The surface that this binder covers on the bacterial antitermination protein NusG is built from beta strands, their adjoining loops and nearby stretches of helix. It mixes aromatic and aliphatic side chains with positively charged ones and exposed backbone groups.

The target sequence is: MKKKWFVVYTKSQQELKVSERLSAMGIKNYCPTITVLKQYSDRKKKVEKPLLSSYVMVNIEENKRNKVFSCVGVVRYLFFLGKPAIVASKEISMMQNHLNGLYSDIKVTKLLVGEIHTIKEGPFSGISGRVVETDNTKVKLELASLGMSIFLKKQVA

The starting design is a helical minibinder of 84 residues: EDLYEFFSKQNPDFLTEKQRKELVNEFLDGVGGDGGLKEITEEQLEDNMEVFVKEYSLFFKKLSEEEVEKIKEIFLKYWKKLQQ

A model of the two together, with the target as the first chain:
């Protein structure tokens, strides 16, 4: 009966539309975004961009997971390390609280299994779901539940 | 007849028994189980399979193009059986 944060894979460039449709169906969900300053030939424009291409997190009971397939654009649930992908609540909160600001670039790197173990079981086992600044212009987000490190470059004026 | 039994009858010799169980269970989870599989459209099945084989190859066993096509063929045949 307890709700968990599962991940659905969506059709390309449908992430925000799927999030909206899921909300209209009464399904709690989260599509993390960042604001990127994009250079056009005649101006710069702020553009909202999904942090994780083709992913929408859905908060749903395990026995109700079929409901998302009535939503146009949902493709499948994500699988990770032999089990359904489940995002920790603190990782959701970290993204909700720390993706404010203007960015120029994003890079997502998948972690090796050994790296995931080190993050979860090592002396820094509490760092998943934390923002780590590597210098004044770069931010690193650890999503151990999805085996991802996300590198963001802050927009510098 | 469940998907694992159906899949095994197609004799996919590039997979061990353990790999077949793993592959079938992961595919089914991604469609929300047997009930979800029966309810999705053929287009949804094709989209699902494209994502599934990429993710499976990344995390479990690298699959050749021929192996991918065989897996997709088996899943499509089973899905068609469920629609009758």
């Amino acid at each position: 009966m307890k709700k968990k944060w599962f991940v659905v894979y969506t059709k390309s460039q449908q992430e925000l539309k799927v999030s909206e449709r899921l909300s209209a169906m009464g399904i709690k969900n989260y599509c993390p975004t960042i604001t990127v300053l994009k250079q056009y030939s005649d101006r710069k424009k702020k553009v909202e961009k999904p942090l994780l291409s083709s992913y929408v997190m859905v908060n749903i009971e395990e026995n109700k997971r079929n409901k998302v397939f009535s939503c146009v654009g949902v493709v499948r649930y994500l699988f990770f390390l032999g089990k359904p992908a489940i995002v920790a609540s603190k990782e959701i909160s970290m993204m909700q609280n720390h993706l404010n600001g203007l960015y120029s670039d994003i890079k997502v790197t998948k972690l090796l299994v050994g790296e995931i173990h080190t993050i979860k079981e090592g002396p820094f086992s509490g760092i998943s779901g934390r923002v780590v600044e590597t210098d004044n212009t770069k931010v690193k987000l650890e999503l151990a539940s999805l085996g991802m490190s996300i590198f963001l470059k802050k927009q510098v004026a | 007849e469940d998907l694992y039994e159906f899949f095994s009858k197609q004799n996919p010799d590039f997979l061990t028994e353990k790999q077949r169980k793993e592959l079938v269970n992961e595919f089914l989870d991604g469609v929300g189980g047997d009930g979800g599989l029966k309810e999705i459209t053929e287009e949804q099945l094709e989209d699902n399979m494209e994502v599934f084989v990429k993710e499976y190859s990344l995390f479990f066993k690298k699959l050749s193009e021929e192996e991918v096509e065989k897996i997709k063929e088996i899943f499509l045949k089973y899905w068609k059986k469920l629609q009758q």

Every structure and effect described here is a computational prediction, and none has been checked in the laboratory. Each candidate adds one mutation to the baseline, meaning the best design so far, and is judged against it.

What happens with glutamate in place of Asp34, a residue in the binder's third helix that has no lasting contact with the target?

The candidate underperforms in silico, and the starting design remains the baseline. Glutamate keeps the negative charge and likewise finds no stable partner, so the contacts do not explain the loss.

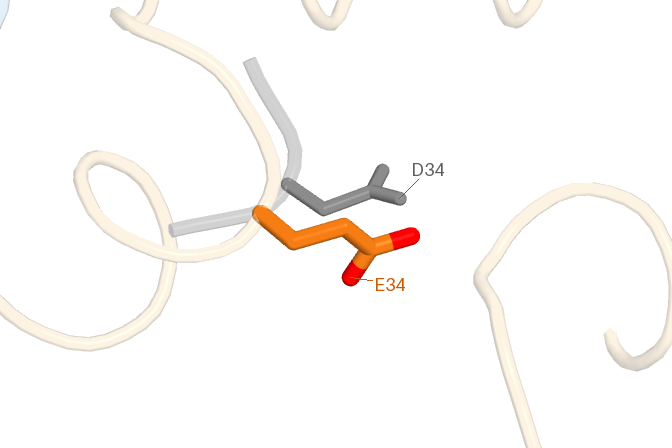
Glutamate (orange) in place of Asp34 (gray), with no target residue, blue in these close-ups, near enough to be drawn. These views use one predicted model apiece and draw its polar contacts as dashes; the description keeps to bonds found in a majority of the models.

Asn48, in the binder's fourth helix, hydrogen-bonds to the backbone of target Val75 and to Arg76, which it also rests against. What does serine in place of Asn48 do?

The modelled interaction gets stronger, and this candidate becomes the baseline. Ser48 gives up the bond to Val75 but keeps both kinds of contact with Arg76, while the backbone of binder Gly32 gains a hydrogen bond to target Asn66. A smaller polar side chain may let the binder settle more comfortably against the target.

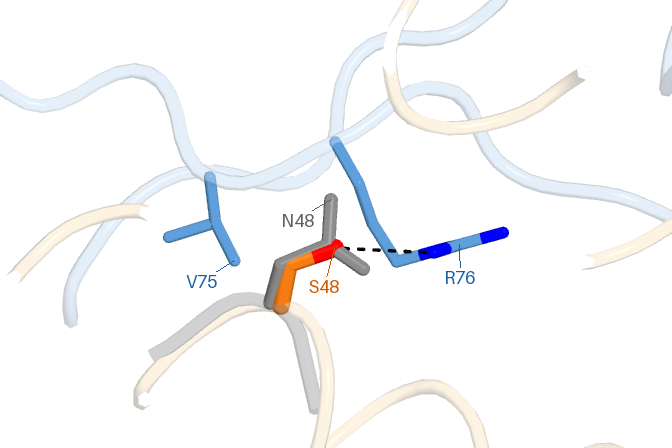
Serine in place of Asn48, with target Val75 and Arg76.

How does the binder fare with alanine in place of Ser48, which removes the hydroxyl that bonds to target Arg76?

It underperforms by a wide margin in silico, so serine stays. No reliable bound arrangement emerges, leaving no new contacts to inspect. Since the two side chains differ only by the hydroxyl, small size alone seems insufficient, and the hydrogen bond probably matters.

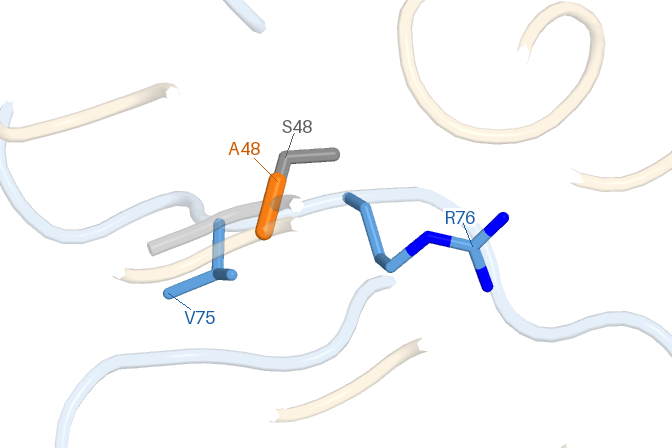
Alanine in place of Ser48, with target Val75 and Arg76.

Farther along the fourth helix, Glu55 lies against target Phe79. What follows from isoleucine in place of Glu55?

This mutation is predicted to diminish binding sharply and is dropped. The binder can no longer be placed on the target with confidence, so any explanation is tentative. Isoleucine might seem a good neighbour for an aromatic ring, but it removes a negative charge facing a basic surface, and its branched shape suits a helix less well.

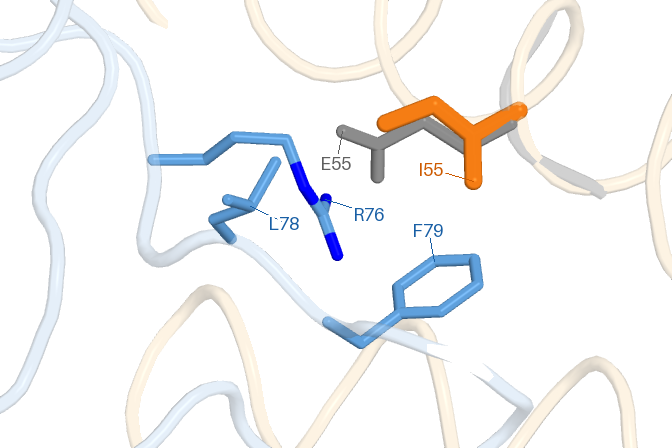
Isoleucine in place of Glu55, laid onto the earlier design's pose, with target Arg76, Leu78 and Phe79.

What about aspartate in place of Ser48, putting a negative charge where serine touches and hydrogen-bonds to target Arg76?

The modelled interaction gets much weaker, and Ser48 is retained. The prediction yields no trustworthy complex. Aspartate is close in size to the original asparagine, which points to charge as the trouble: a carboxylate may be costly to bury here, even beside arginine, and it cannot donate a hydrogen bond as serine and asparagine can.

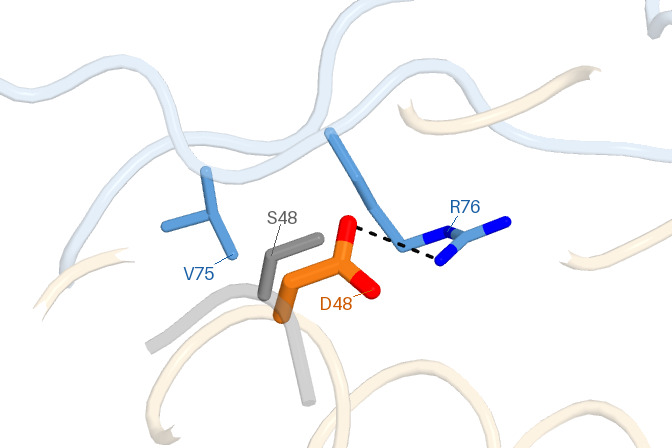
Aspartate in place of Ser48, with target Val75 and Arg76.

Gln44, early in the fourth helix, hydrogen-bonds to the backbone of target Phe69. What is the effect of arginine in place of Gln44?

It is predicted to boost binding greatly, and Arg44 joins Ser48 in the baseline. The hydrogen bond gives way to packing against target Phe69 and Val75, and elsewhere binder Phe60 comes into contact with target Leu81. Arginine's long hydrocarbon stem and flat tip plausibly cover this hydrophobic patch better than glutamine does.

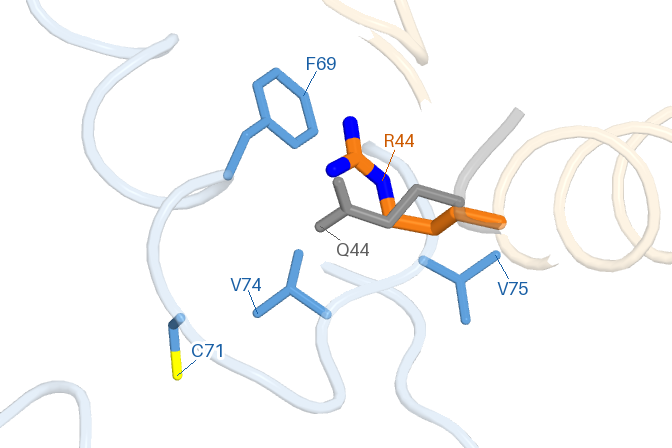
Arginine in place of Gln44, with target Phe69, Cys71, Val74 and Val75.

In the binder's second helix, Glu26 leans on target Phe79 and bonds through its own backbone to Arg76. Does glutamine in place of Glu26 matter?

Predicted binding is about the same, so the baseline stands. Gln26 keeps both contacts and also touches target Gly82. Neither a backbone hydrogen bond nor packing requires a charge, which may be why the neutral amide serves equally well.

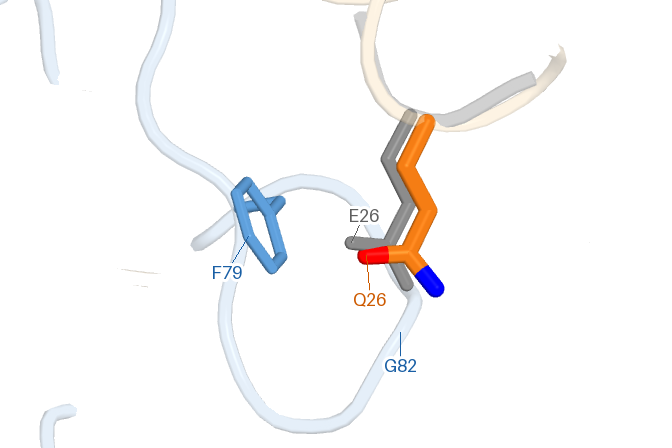
Glutamine in place of Glu26, with target Phe79 and Gly82.

Gly32 sits in a binder loop, its backbone hydrogen-bonded to target Asn66. What comes of serine in place of Gly32?

The modelled interaction gets weaker, and glycine is kept. Ser32 loses the bond and only grazes target Asn66 and Phe69. Binder Arg44 gains a hydrogen bond to the backbone of target Val74, but binder Phe60 parts from target Leu81. The loop may need a conformation that glycine adopts more easily than serine.

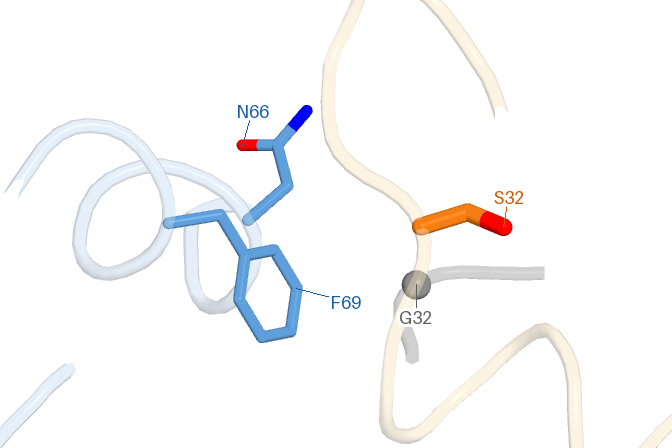
Serine in place of Gly32, with target Asn66 and Phe69.

Tyrosine carries a hydroxyl, like the serine that bonds to and nestles against target Arg76. How does tyrosine in place of Ser48 compare?

This candidate badly underperforms the baseline in silico and is set aside. It has no dependable binding geometry, probably because the ring is too bulky and holds its hydroxyl too far from the helix. Taken together, the variants suggest that position 48 needs a compact, uncharged side chain able to form a hydrogen bond.

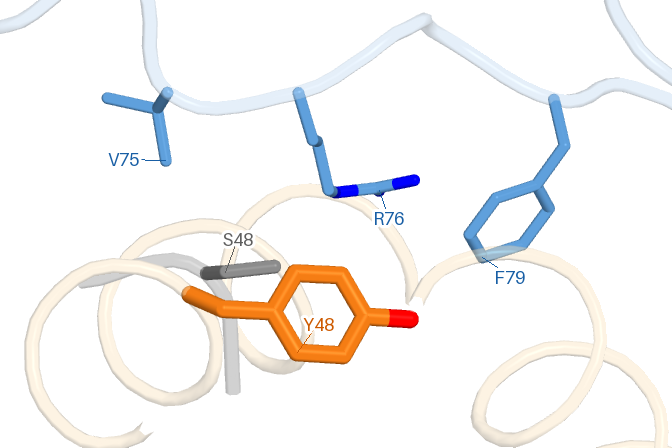
Tyrosine in place of Ser48, with target Val75, Arg76 and Phe79.

Phe59, late in the fourth helix, meets another aromatic residue, target Phe80. What happens with glutamine in place of Phe59?

The candidate outperforms the baseline in silico, and Gln59 is carried forward. Glutamine still contacts Phe80, adds packing against target Phe79, and hydrogen-bonds to the backbone of Phe79 and Leu81. Although the side chains in this stretch of the target are hydrophobic, its backbone is polar, and an amide can apparently make use of groups that a phenyl ring cannot.

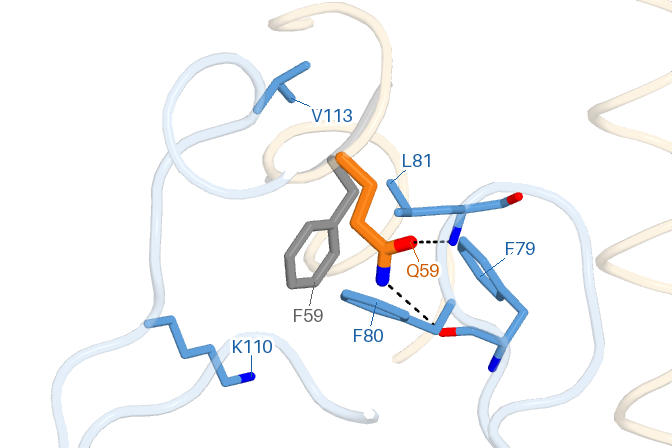
Glutamine in place of Phe59, with target Phe79, Phe80, Leu81, Lys110 and Val113.

Val31, in the second helix, only brushes target Phe69 and Arg76. What does isoleucine in place of Val31 bring?

The two designs come out level in silico, so valine stays. The larger side chain settles against Arg76, but binder Gly32 loses its hydrogen bond to target Asn66. The gain and the loss may cancel.

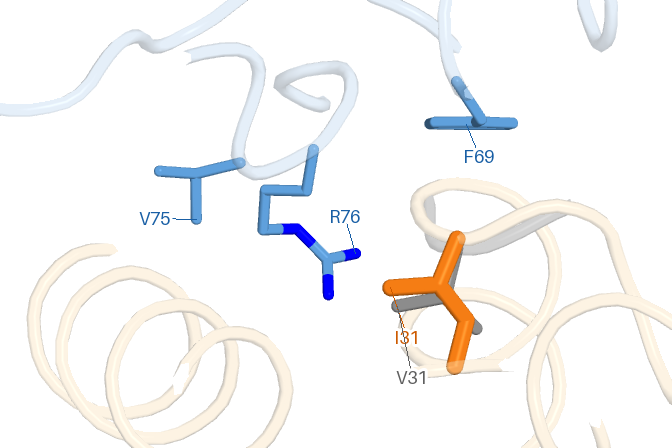
Isoleucine in place of Val31, with target Phe69, Val75 and Arg76.

Asp29, also in the second helix, forms a salt bridge with target Arg65. How does glutamate in place of Asp29 fare?

The strength of the modelled interaction hardly moves, and the mutation is not adopted. Glu29 preserves the salt bridge and reaches target Pro84. The site seems to accommodate either length of acidic side chain.

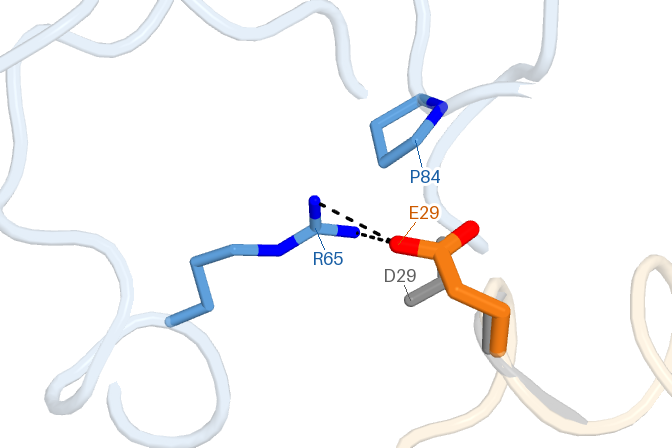
Glutamate in place of Asp29, with target Arg65 and Pro84.

What about alanine in place of Glu43, a fourth-helix residue whose charge pairs with target Lys11?

Predicted binding is essentially unchanged, and the baseline keeps Glu43. Alanine makes no persistent contact with the target, so the lost salt bridge appears to contribute little. Binder Asp47 also pairs with Lys11 in the baseline and may be partner enough.

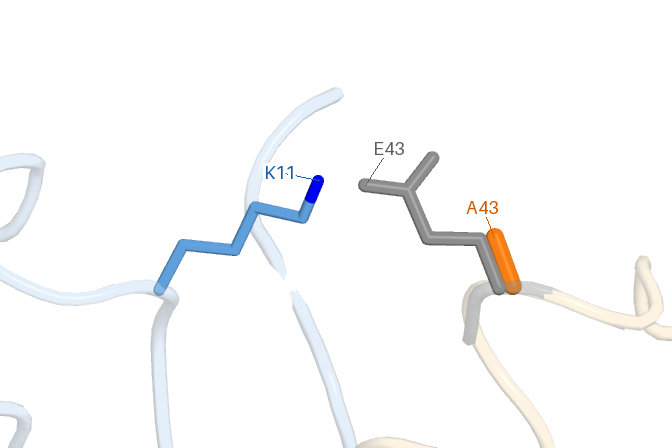
Alanine in place of Glu43, with target Lys11.

In the current baseline, Glu26 touches target Phe79 and Gly82 while its backbone bonds to Arg76. What results from asparagine in place of Glu26?

The candidate roughly matches the baseline in silico and does not replace it. Asn26 holds all the same contacts despite being shorter and neutral. As with glutamine, this suggests that backbone placement counts for more here than side-chain charge or exact length.

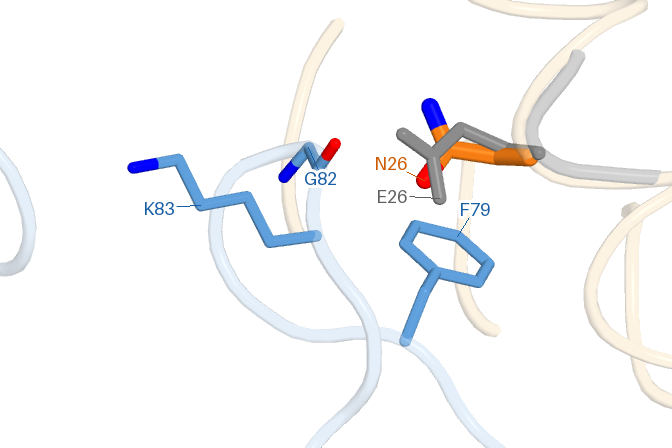
Asparagine in place of Glu26, with target Phe79, Gly82 and Lys83.

How does the design respond to leucine in place of Glu43, a sizeable hydrophobic residue where the salt bridge to target Lys11 forms?

No appreciable change in binding is predicted, and glutamate again stays. Leucine finds no steady partner on the target. The result agrees with the alanine candidate: the salt bridge looks dispensable, and there seems to be no hydrophobic surface within easy reach.

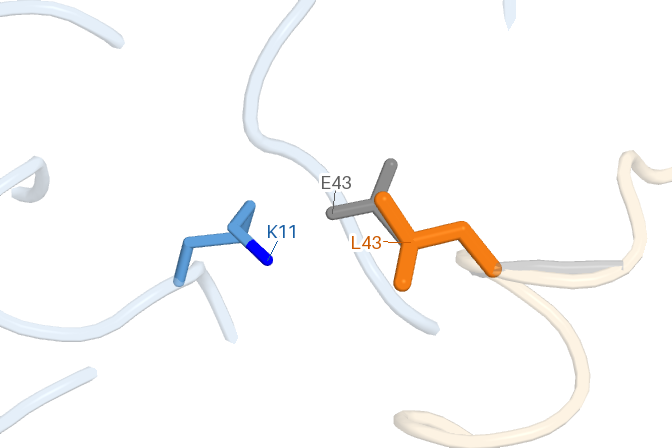
Leucine in place of Glu43, with target Lys11.

Phe27, in the second helix, hydrogen-bonds through its backbone to target Arg76. What does tryptophan in place of Phe27 do?

The modelled interaction is about as strong as before, so phenylalanine is retained. Trp27 keeps the backbone bond and adds packing against Arg76. That arginine already has several binder side chains around it, so another may add little.

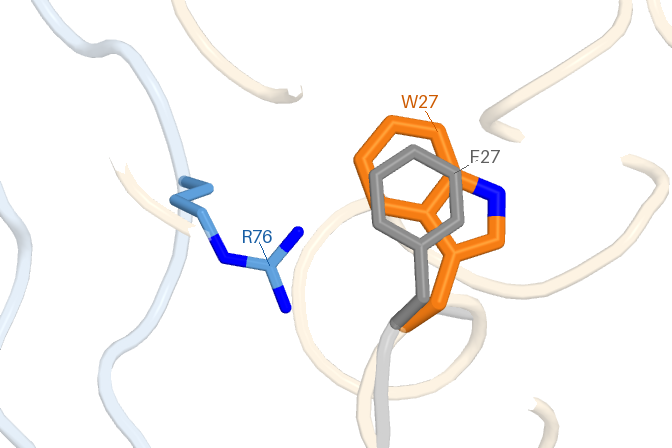
Tryptophan in place of Phe27, with target Arg76.

What happens with arginine in place of Asp29, reversing the charge that pairs with target Arg65?

Predicted binding holds roughly steady, and the baseline is unchanged. The salt bridge disappears, but Arg29 bonds through its own backbone to Arg65, hydrogen-bonds to the backbone of target Gly82 and rests on Pro84. Binder Val31 also closes onto target Arg76. These contacts may compensate, or the salt bridge may be worth little to begin with.

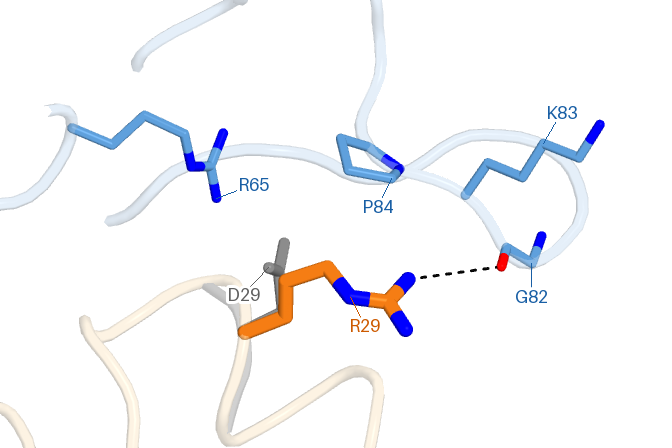
Arginine in place of Asp29, with target Arg65, Gly82, Lys83 and Pro84.

The best design overall carries arginine in place of Gln44, serine in place of Asn48 and glutamine in place of Phe59. It far outperforms the starting design in silico, and its interface is predicted with confidence.

Its sequence is: EDLYEFFSKQNPDFLTEKQRKELVNEFLDGVGGDGGLKEITEERLEDSMEVFVKEYSLQFKKLSEEEVEKIKEIFLKYWKKLQQ

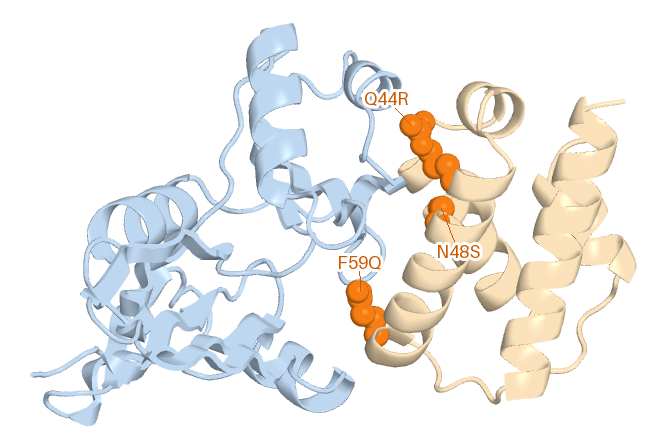
The whole final complex, with the target in pale blue, the binder in pale orange and the side chains that differ from the start as orange spheres.

What, then, does this target want from a binder?

The predictions favor a binder that follows the target from Val74 to Gly82, engaging its backbone as well as its side chains and surrounding Arg76 and Phe79. On the binder's fourth helix, they favor a small, neutral hydrogen-bonding residue at position 48, with serine the best of those tried. Position 44 suits a long arginine, which in the final model lies on target Val75 and bonds to the backbone of Val74. Position 59 suits an amide that both packs and bonds to the backbone of target Phe79 and Leu81. Glu55 is best left alone, touching target Phe79 and pairing with Lys110 in the final model.

Binder Val51, Phe52 and Phe60 supply hydrophobic packing, Asp47 pairs with target Lys11, and Gly30 bonds backbone to backbone with target Tyr77, though no candidate tests these residues. Binder positions 26, 27, 29, 31 and 43 tolerate the substitutions tried without predicted gain, even when a salt bridge is lost.

The predictions argue most strongly against alanine, aspartate or tyrosine at position 48 and isoleucine at position 55. They also favor keeping glycine at loop position 32 and, for reasons the contacts do not reveal, aspartate over glutamate at position 34.